Scientist: The target is a DUF2794 domain-containing protein from Alphaproteobacteria: MSLLSSSIKSNNHKLYFSKIELSKILRLYSNGVSKGKWKDYALDFNKNYAIFYIYKHTLSTPDFVLLKSFEKKQKKFIYNLILNNKKNIKFENLDLLILSLKDKKIKLIN

The starting minibinder is: VEEILKRAEEKRIGGESYVSPEIREEMKRLFRAGRLDELVDVIQEVYREKDPDDDIFFSISLGSN

Colleague: All structures and binding effects here are computed predictions, not measurements.

Scientist: The first trial is Ile4Pro/Lys50Arg/Leu62Thr. On the target, Ile4 touches Tyr49, Lys50 grazes Lys14, and Leu62 meets Tyr29 and Lys39. Would this make the binder better?

Colleague: Probably, yes, and it becomes the running best. Pro4 settles against target Ile51 and Leu67, with a backbone hydrogen bond to Tyr53. Thr62 adds hydrogen bonds to target Tyr29 and the Lys39 backbone. These gains may outweigh placing Arg50 near the target's like-charged Lys14.

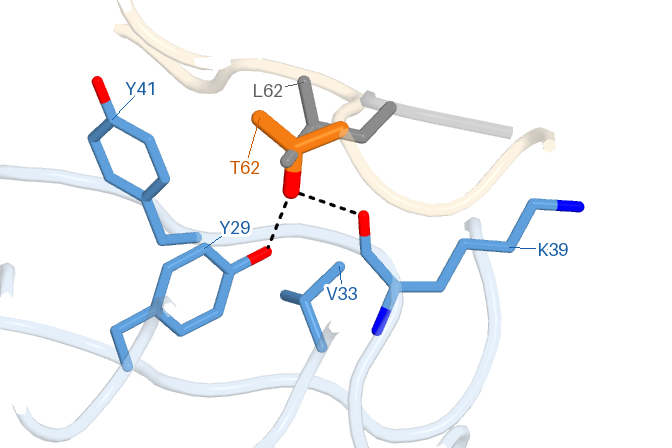
Leu62Thr is shown near target Tyr29, Lys39 and Tyr41, with the old side chain gray, the new orange and target residues blue. In every panel, a dashed line is a polar contact in that particular model; only those that persist from model to model count as bonds in the text.

Scientist: How does Pro4Phe/Tyr47Met/Arg50His compare in affinity with the running best? Pro4 holds its new site, Tyr47 lies on target Tyr16 and Phe45, and Arg50 is near Lys14.

Colleague: It is predicted to fall short. Met47 keeps the same partners and His50 has none. Phe4 reaches more hydrophobic surface but loses the bond to target Tyr53, which may matter more.

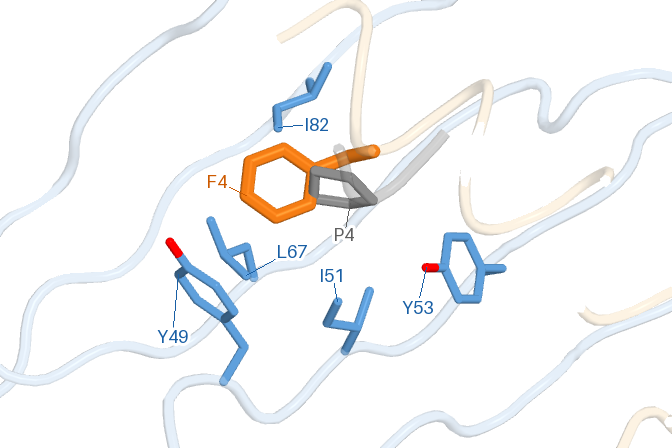
Pro4Phe is shown near target Ile51, Tyr53 and Leu67.

Scientist: If we introduce Gln44Glu/Gly63Asp, should we expect improvement? Gln44 bonds to the target's Phe17 backbone and touches Lys19 and Leu22; Gly63 pairs with the Lys39 backbone.

Colleague: No, expect no meaningful change, so neither is kept. Asp63 preserves the pairing, while Glu44 retains only target Lys19. Favorable charge might offset the lost contacts.

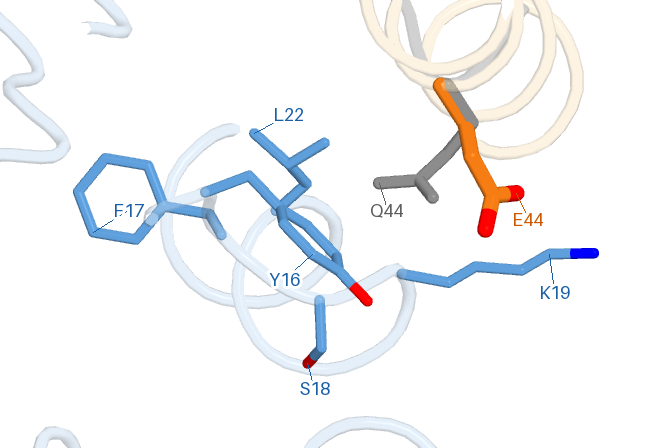
Gln44Glu is shown near target Phe17, Lys19 and Leu22.

Scientist: Where does Lys11Met/Phe58Gly/Ser61Asp land? Lys11 brushes target Asp44, while in the binder's strand Phe58 pairs with and rests on Leu43, and Ser61 hydrogen-bonds to Asp40.

Colleague: Below the running best, in a different predicted pose. Met11 meets target Leu43 and Phe45, but positions 58 and 61 disengage. Glycine favors strands poorly and aspartate would repel target Asp40, so either could undo the pairing.

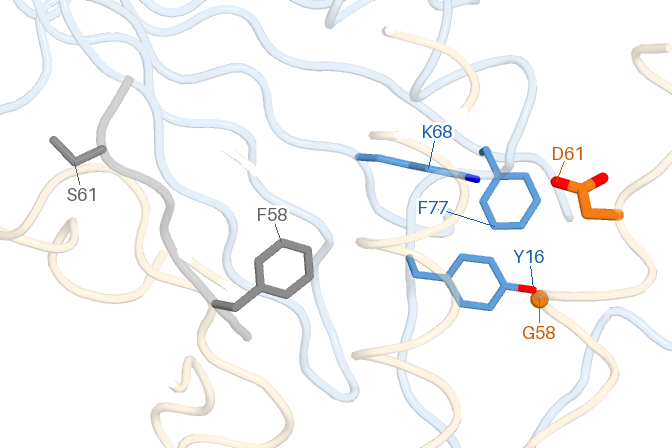
Ser61Asp/Phe58Gly is shown with target Tyr16, Lys68 and Phe77, the old binder overlaid on the new pose.

Scientist: What happens to binding with Arg7Phe/Tyr47Phe/Ile60Leu? Arg7 forms a salt bridge with target Asp44, Tyr47 covers Tyr16 and Phe45, and Ile60 pairs with Tyr41.

Colleague: It likely goes down. Phe47 and Leu60 keep their partners, but Phe7 only skims the target, and binder Arg12 loses its salt bridge to target Asp40. Losing these charge pairs is a plausible cause.

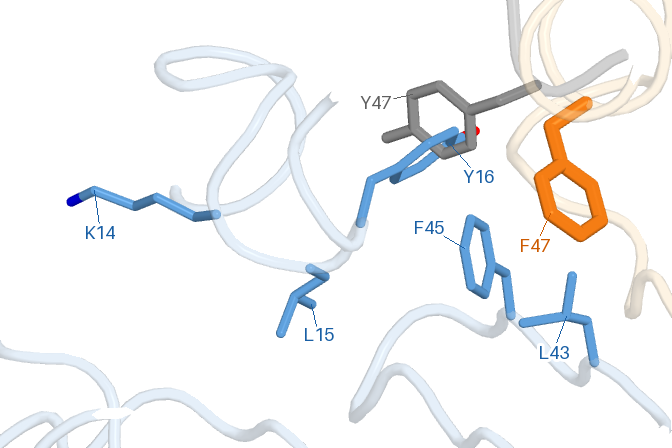
Tyr47Phe is shown near target Tyr16 and Phe45.

Scientist: Would Leu39Met/Val40Tyr/Pro52Trp/Ile60Phe help? On the target, Leu39 touches Leu26, Val40 sits against Lys19, Leu22 and Ser23, Pro52 grazes Lys14, and Ile60 lies along Tyr41.

Colleague: Probably not; it looks far worse. Tyr40 trades target Ser23 for Ser18, and binder Gln44 loses its contacts, while the other replacements keep their partners. The tyrosine may be too bulky against the target's helix.

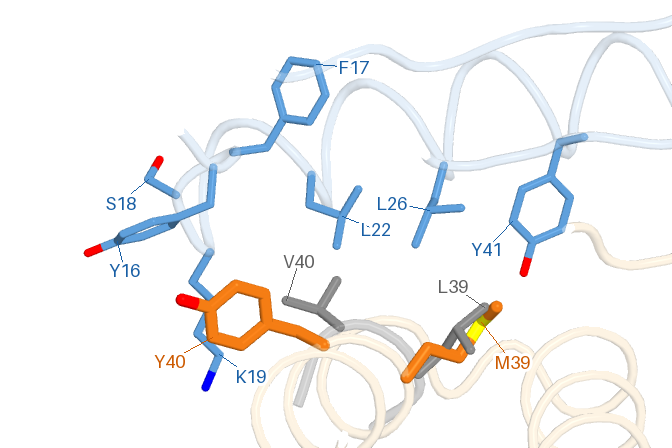
Val40Tyr/Leu39Met is shown near target Lys19, Leu22 and Leu26.

Scientist: How does Phe31Trp/Tyr47Leu/Phe57Val compare? Phe31 covers target Tyr29, Ser30 and Val33, Tyr47 meets Tyr16 and Phe45, and Phe57 spans Ala42, Asp44 and Tyr53.

Colleague: Its predicted affinity falls short. Trp31 and Leu47 retain their partners, but Val57 reaches only target Asp44. Valine may be too small to replace the ring.

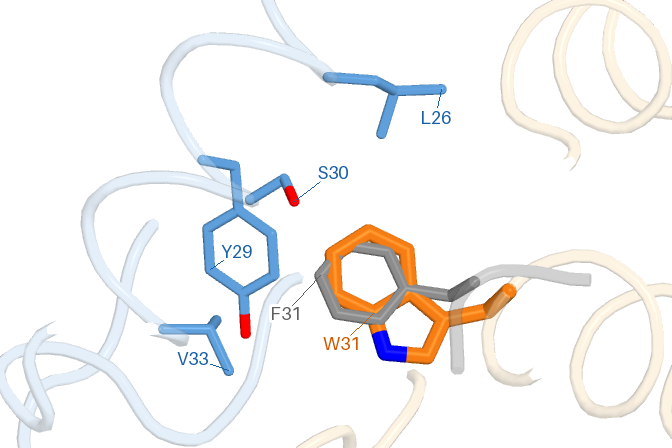
Phe31Trp is shown near target Tyr29, Ser30 and Val33.

Scientist: Should we expect improvement from Arg12His/Phe31Leu/Pro52Lys? Arg12 pairs with target Asp40 and leans on Tyr55, Phe31 covers the Tyr29 patch, and Pro52 is barely engaged.

Colleague: No, expect a decline. Leu31 gives up target Val33, and the loop carrying Lys52 gains hydrogen bonds. His12 loses both partners, probably because it lacks arginine's reach and dependable charge.

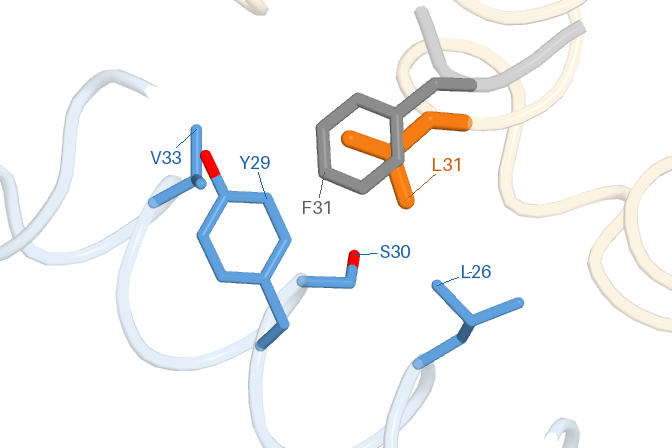
Phe31Leu is shown near target Tyr29, Ser30 and Val33.

Scientist: Where does Leu5Ile/Phe31Leu/Ile60Val/Ser61Asn land? Leu5 touches target Pro62 and Val65, Phe31 the Tyr29 patch, Ile60 Tyr41, and Ser61 Asp40.

Colleague: Above the running best in the predictions, so all four carry forward. Ile5 keeps target Pro62, Leu31 touches Tyr29 and Val33, and Val60 preserves the strand pairing. Asn61 hydrogen-bonds to both target Asp40 and Thr58. Its longer amide may explain the gain, though no variant isolates it.

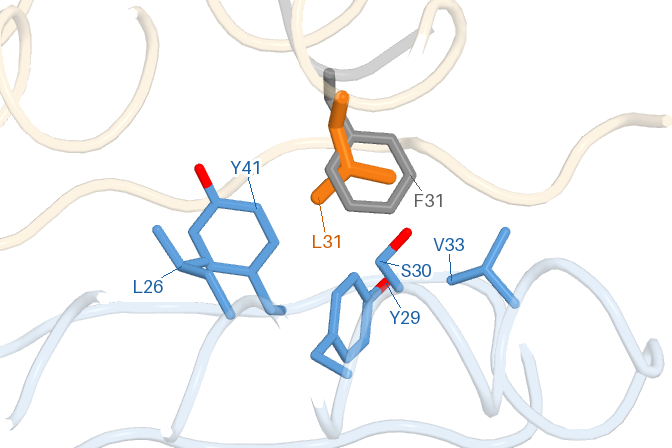
Phe31Leu is shown near target Tyr29, Val33 and Tyr41.

Scientist: What happens with Pro4Ile/Asn61Ser/Thr62Pro? Pro4 engages target Ile51, Tyr53 and Leu67, Asn61 links Asp40 and Thr58, and Thr62 bonds to Tyr29 and Lys39.

Colleague: Binding likely drops sharply. Ile4 retreats to target Tyr49, and Ser61 loses Thr58. Pro62 has neither a hydroxyl nor a backbone NH, which probably explains why the hydrogen bonds there vanish.

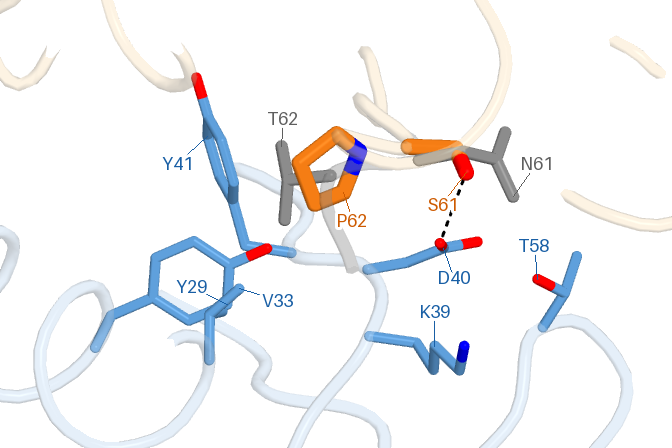
Thr62Pro/Asn61Ser is shown near target Tyr29, Lys39, Asp40 and Thr58.

Scientist: Would Glu9Arg/Phe57Ile/Phe58Leu/Asn61Trp make it better? Glu9 touches target Thr61, Phe57 covers Ala42 and Asp44, Phe58 pairs with Leu43, and Asn61 bonds to Asp40 and Thr58.

Colleague: Probably not; it looks much worse, and the pose shifts. Arg9 moves to target Lys86, and Leu58 stays paired. Ile57 hardly makes contact and Trp61 loses the hydrogen bonds, which may loosen the strand.

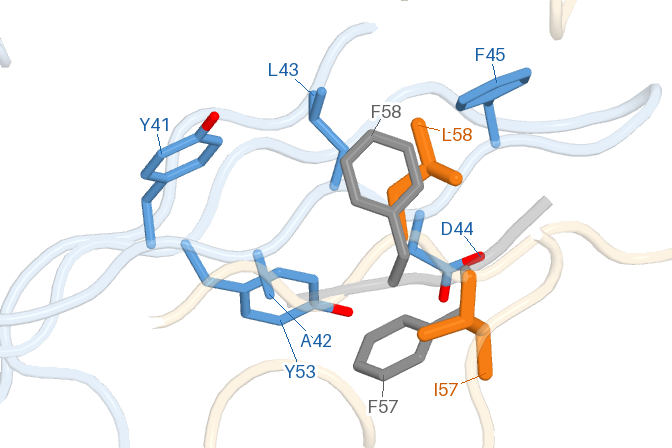
Phe58Leu/Phe57Ile is shown near target Ala42, Leu43, Asp44 and Phe45.

Scientist: How does Ile5Val/Arg7Leu/Arg50Phe/Val60Asn compare? Ile5 touches target Pro62, Arg7 pairs with Asp44, Arg50 has no stable partner, and Val60 pairs with Tyr41.

Colleague: It is predicted to fall far short. Val5 adds neighbors, but Leu7 and Phe50 contribute no lasting contact. Asn60 loses the backbone bond to target Tyr41, perhaps because asparagine suits strands less well than valine.

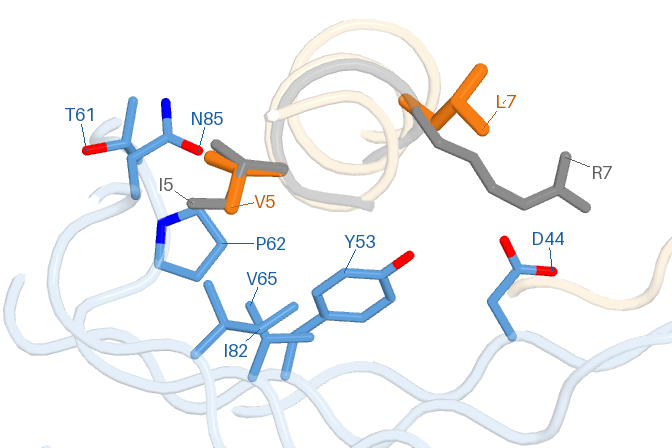
Ile5Val/Arg7Leu is shown near target Asp44, Thr61, Pro62 and Asn85.

Scientist: If we introduce Arg7Leu/Glu9Leu/Leu36Met/Asp55Tyr, should it improve? Their current target partners are Asp44 for Arg7, Thr61 for Glu9, Arg27 and Ser30 for Leu36, and Asn46 for Asp55.

Colleague: No, expect a large decline and a shifted pose. Leu9 moves to target Ile82 and Lys86, Met36 touches Leu26 and Arg27, and Tyr55 scarcely engages. The salt bridges from binder positions 7 and 12 both disappear, possibly letting the first helix slide.

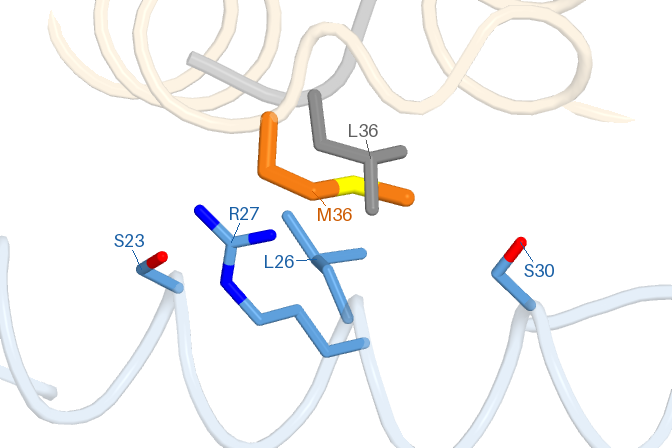
Leu36Met is shown near target Leu26, Arg27 and Ser30.

Scientist: Where does Arg12Asn/Thr62Asp land? Arg12 engages target Asp40 and Tyr55, and Thr62 engages Tyr29, Lys39 and Tyr41.

Colleague: Far below the running best, by prediction. Asn12 loses the salt bridge. Asp62 keeps the backbone pairing but loses threonine's other hydrogen bonds. Removing a positive charge and adding a negative one near target Asp40 probably compounds the damage.

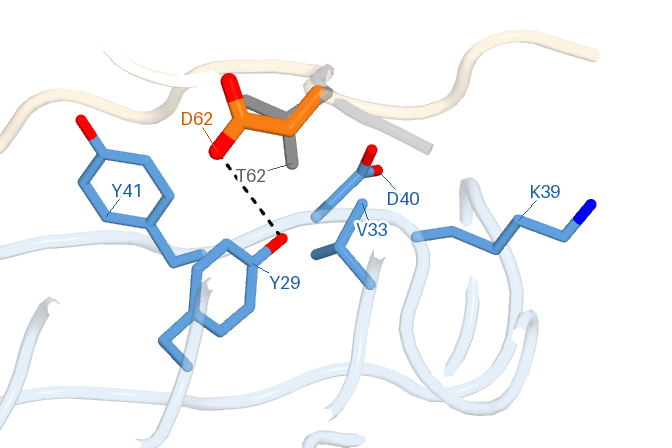
Thr62Asp is shown near target Tyr29, Lys39, Asp40 and Tyr41.

Scientist: What happens with Pro4Met/Phe57Ile/Thr62Tyr? Pro4 bonds to target Tyr53 beside Ile51 and Leu67, Phe57 covers Ala42 and Asp44, and Thr62 holds Tyr29 and Lys39.

Colleague: Binding likely falls steeply. Met4 keeps the packing without the bond, and Ile57 loses target Ala42. Tyr62 leaves for target Thr58 and Leu59, suggesting that its ring doesn't fit threonine's site.

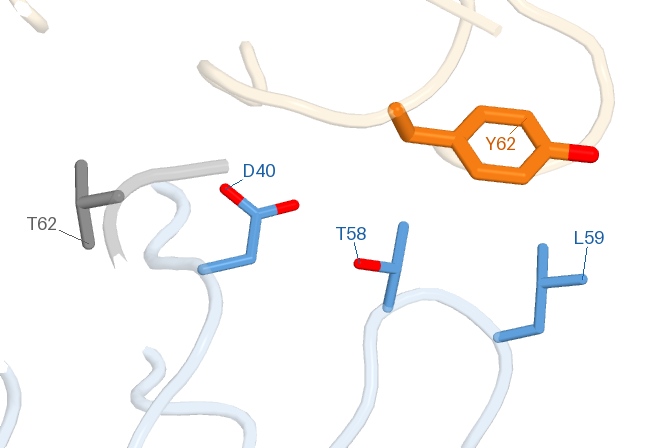
Thr62Tyr is shown near target Thr58 and Leu59, the old binder overlaid on the new pose.

Scientist: Would Pro4Asp/Leu31Val/Phe58Met help? Pro4 sits by target Ile51, Tyr53 and Leu67, Leu31 on Tyr29 and Val33, and Phe58 on Leu43.

Colleague: Probably not; it looks far worse. Met58 stays paired, and Val31 trades target Val33 for Tyr41. Asp4 loses target Leu67 and the Tyr53 bond, and a charge is probably costly on that hydrophobic patch.

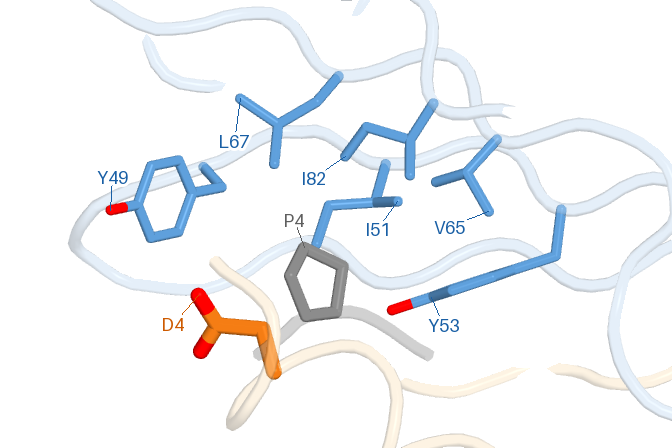
Pro4Asp is shown near target Tyr49, Ile51, Tyr53 and Leu67.

Scientist: How does Glu9Leu/Tyr47Met/Gly63Tyr compare? Glu9 touches target Thr61, Tyr47 lies on Tyr16 and Phe45, and Gly63 pairs with Lys39.

Colleague: It is expected to bind less well. Leu9 hardly engages, and Met47 keeps its partners. Tyr63 abandons the pairing for target Val33, and binder Thr62 loses packing on Tyr29 and Tyr41, so the ring may distort this loop.

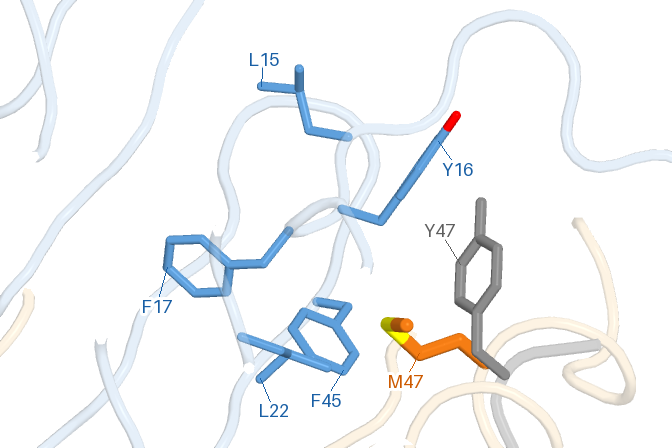
Tyr47Met is shown near target Tyr16 and Phe45.

Scientist: Should we expect improvement from Glu3Asp/Gln44Glu/Arg50Thr? Glu3 and Arg50 lack stable partners, while Gln44 touches target Lys19 and bonds to the Phe17 backbone.

Colleague: Yes, improvement is expected, and this becomes the running best. Asp3 and Thr50 remain unengaged, Glu44 keeps only target Lys19, and binder Pro4 gains packing on target Tyr53 and Val65. The replacements' own contacts don't explain the gain. Less positive charge may suit this lysine-rich target, although the earlier Gln44Glu combination shows no benefit.

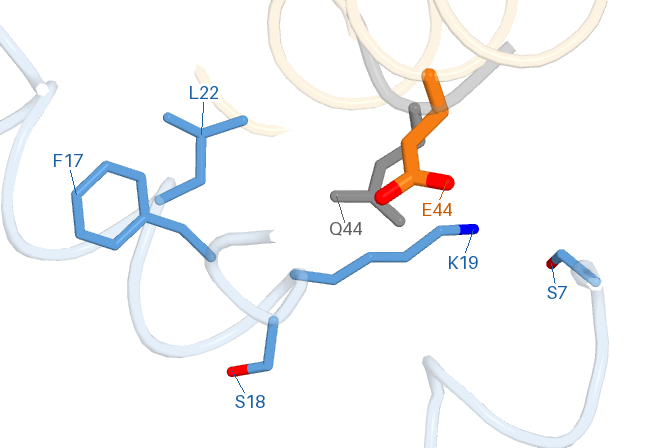
Gln44Glu is shown near target Phe17, Lys19 and Leu22.

Scientist: Where does Val1Gln/Tyr47Ile land? Val1 makes a backbone hydrogen bond to target Tyr49, and Tyr47 rests on Tyr16 and Phe45.

Colleague: Above the running best in the predictions, so both are kept. Gln1 only brushes target Tyr49. Ile47 keeps both aromatic partners and adds target Leu4, which binder Glu44 now touches too. Isoleucine's shape may accommodate the target's N-terminus, but its effect isn't separated from that of Gln1.

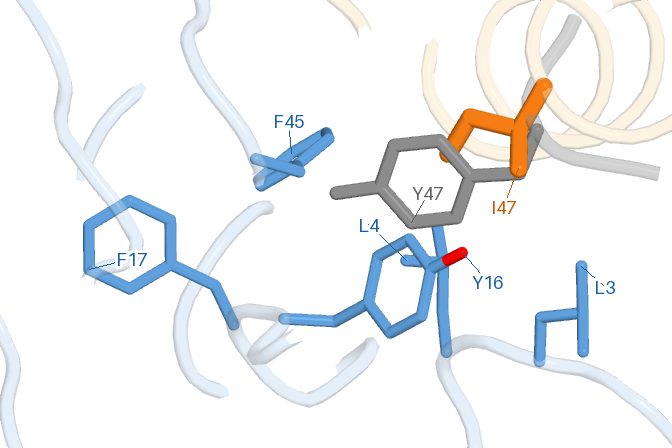
Tyr47Ile is shown near target Leu4, Tyr16 and Phe45.

Scientist: Which design is best overall?

Colleague: That last one, predicted to be far better than the start, with a confidently modeled interface: QEDPIKRAEEKRIGGESYVSPEIREEMKRLLRAGRLDELVDVIEEVIRETDPDDDIFFSVNTGSN

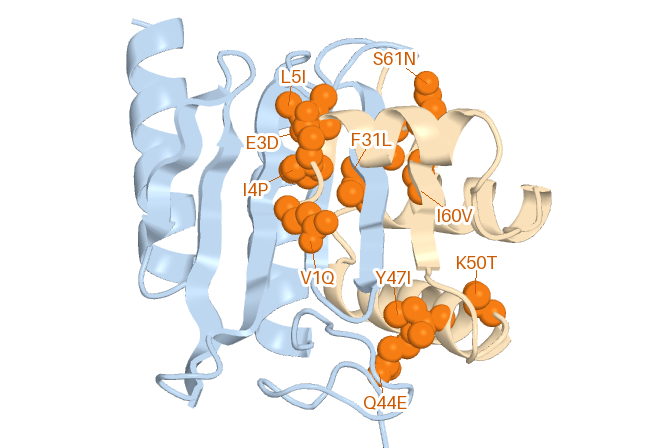
The whole final complex is shown with the target pale blue, the binder pale orange and side chains differing from the start as orange spheres.

Scientist: What does this target want from a binder?

Colleague: The predictions favor a strand and adjoining loop, binder positions 56 to 63, paired along target Lys39 to Phe45. They favor phenylalanines at 57 and 58, a branched hydrophobic residue at 60, and compact hydrogen-bonding side chains in Asn61 and Thr62.

In the first helix, they favor Pro4 on the hydrophobic patch around target Tyr53 and Leu67, with Arg7 and Arg12 reaching target Asp44 and Asp40. Moderately sized hydrophobic residues at binder positions 31, 36, 39, 40 and 43 cover the target helix around Leu22, Leu26 and Tyr29, while Ile47 meets Leu4, Tyr16 and Phe45. In the final model, binder Asp41 and Glu44 pair with target Lys19, and Asp3 with Lys86.

The predictions disfavor replacing Pro4 or either helix arginine, weakening the strand with Gly58 or Asn60, putting acids at 61 or 62, and adding bulky rings at 40 or 61 to 63. Every trial combines replacements, so these preferences for individual positions remain inferences.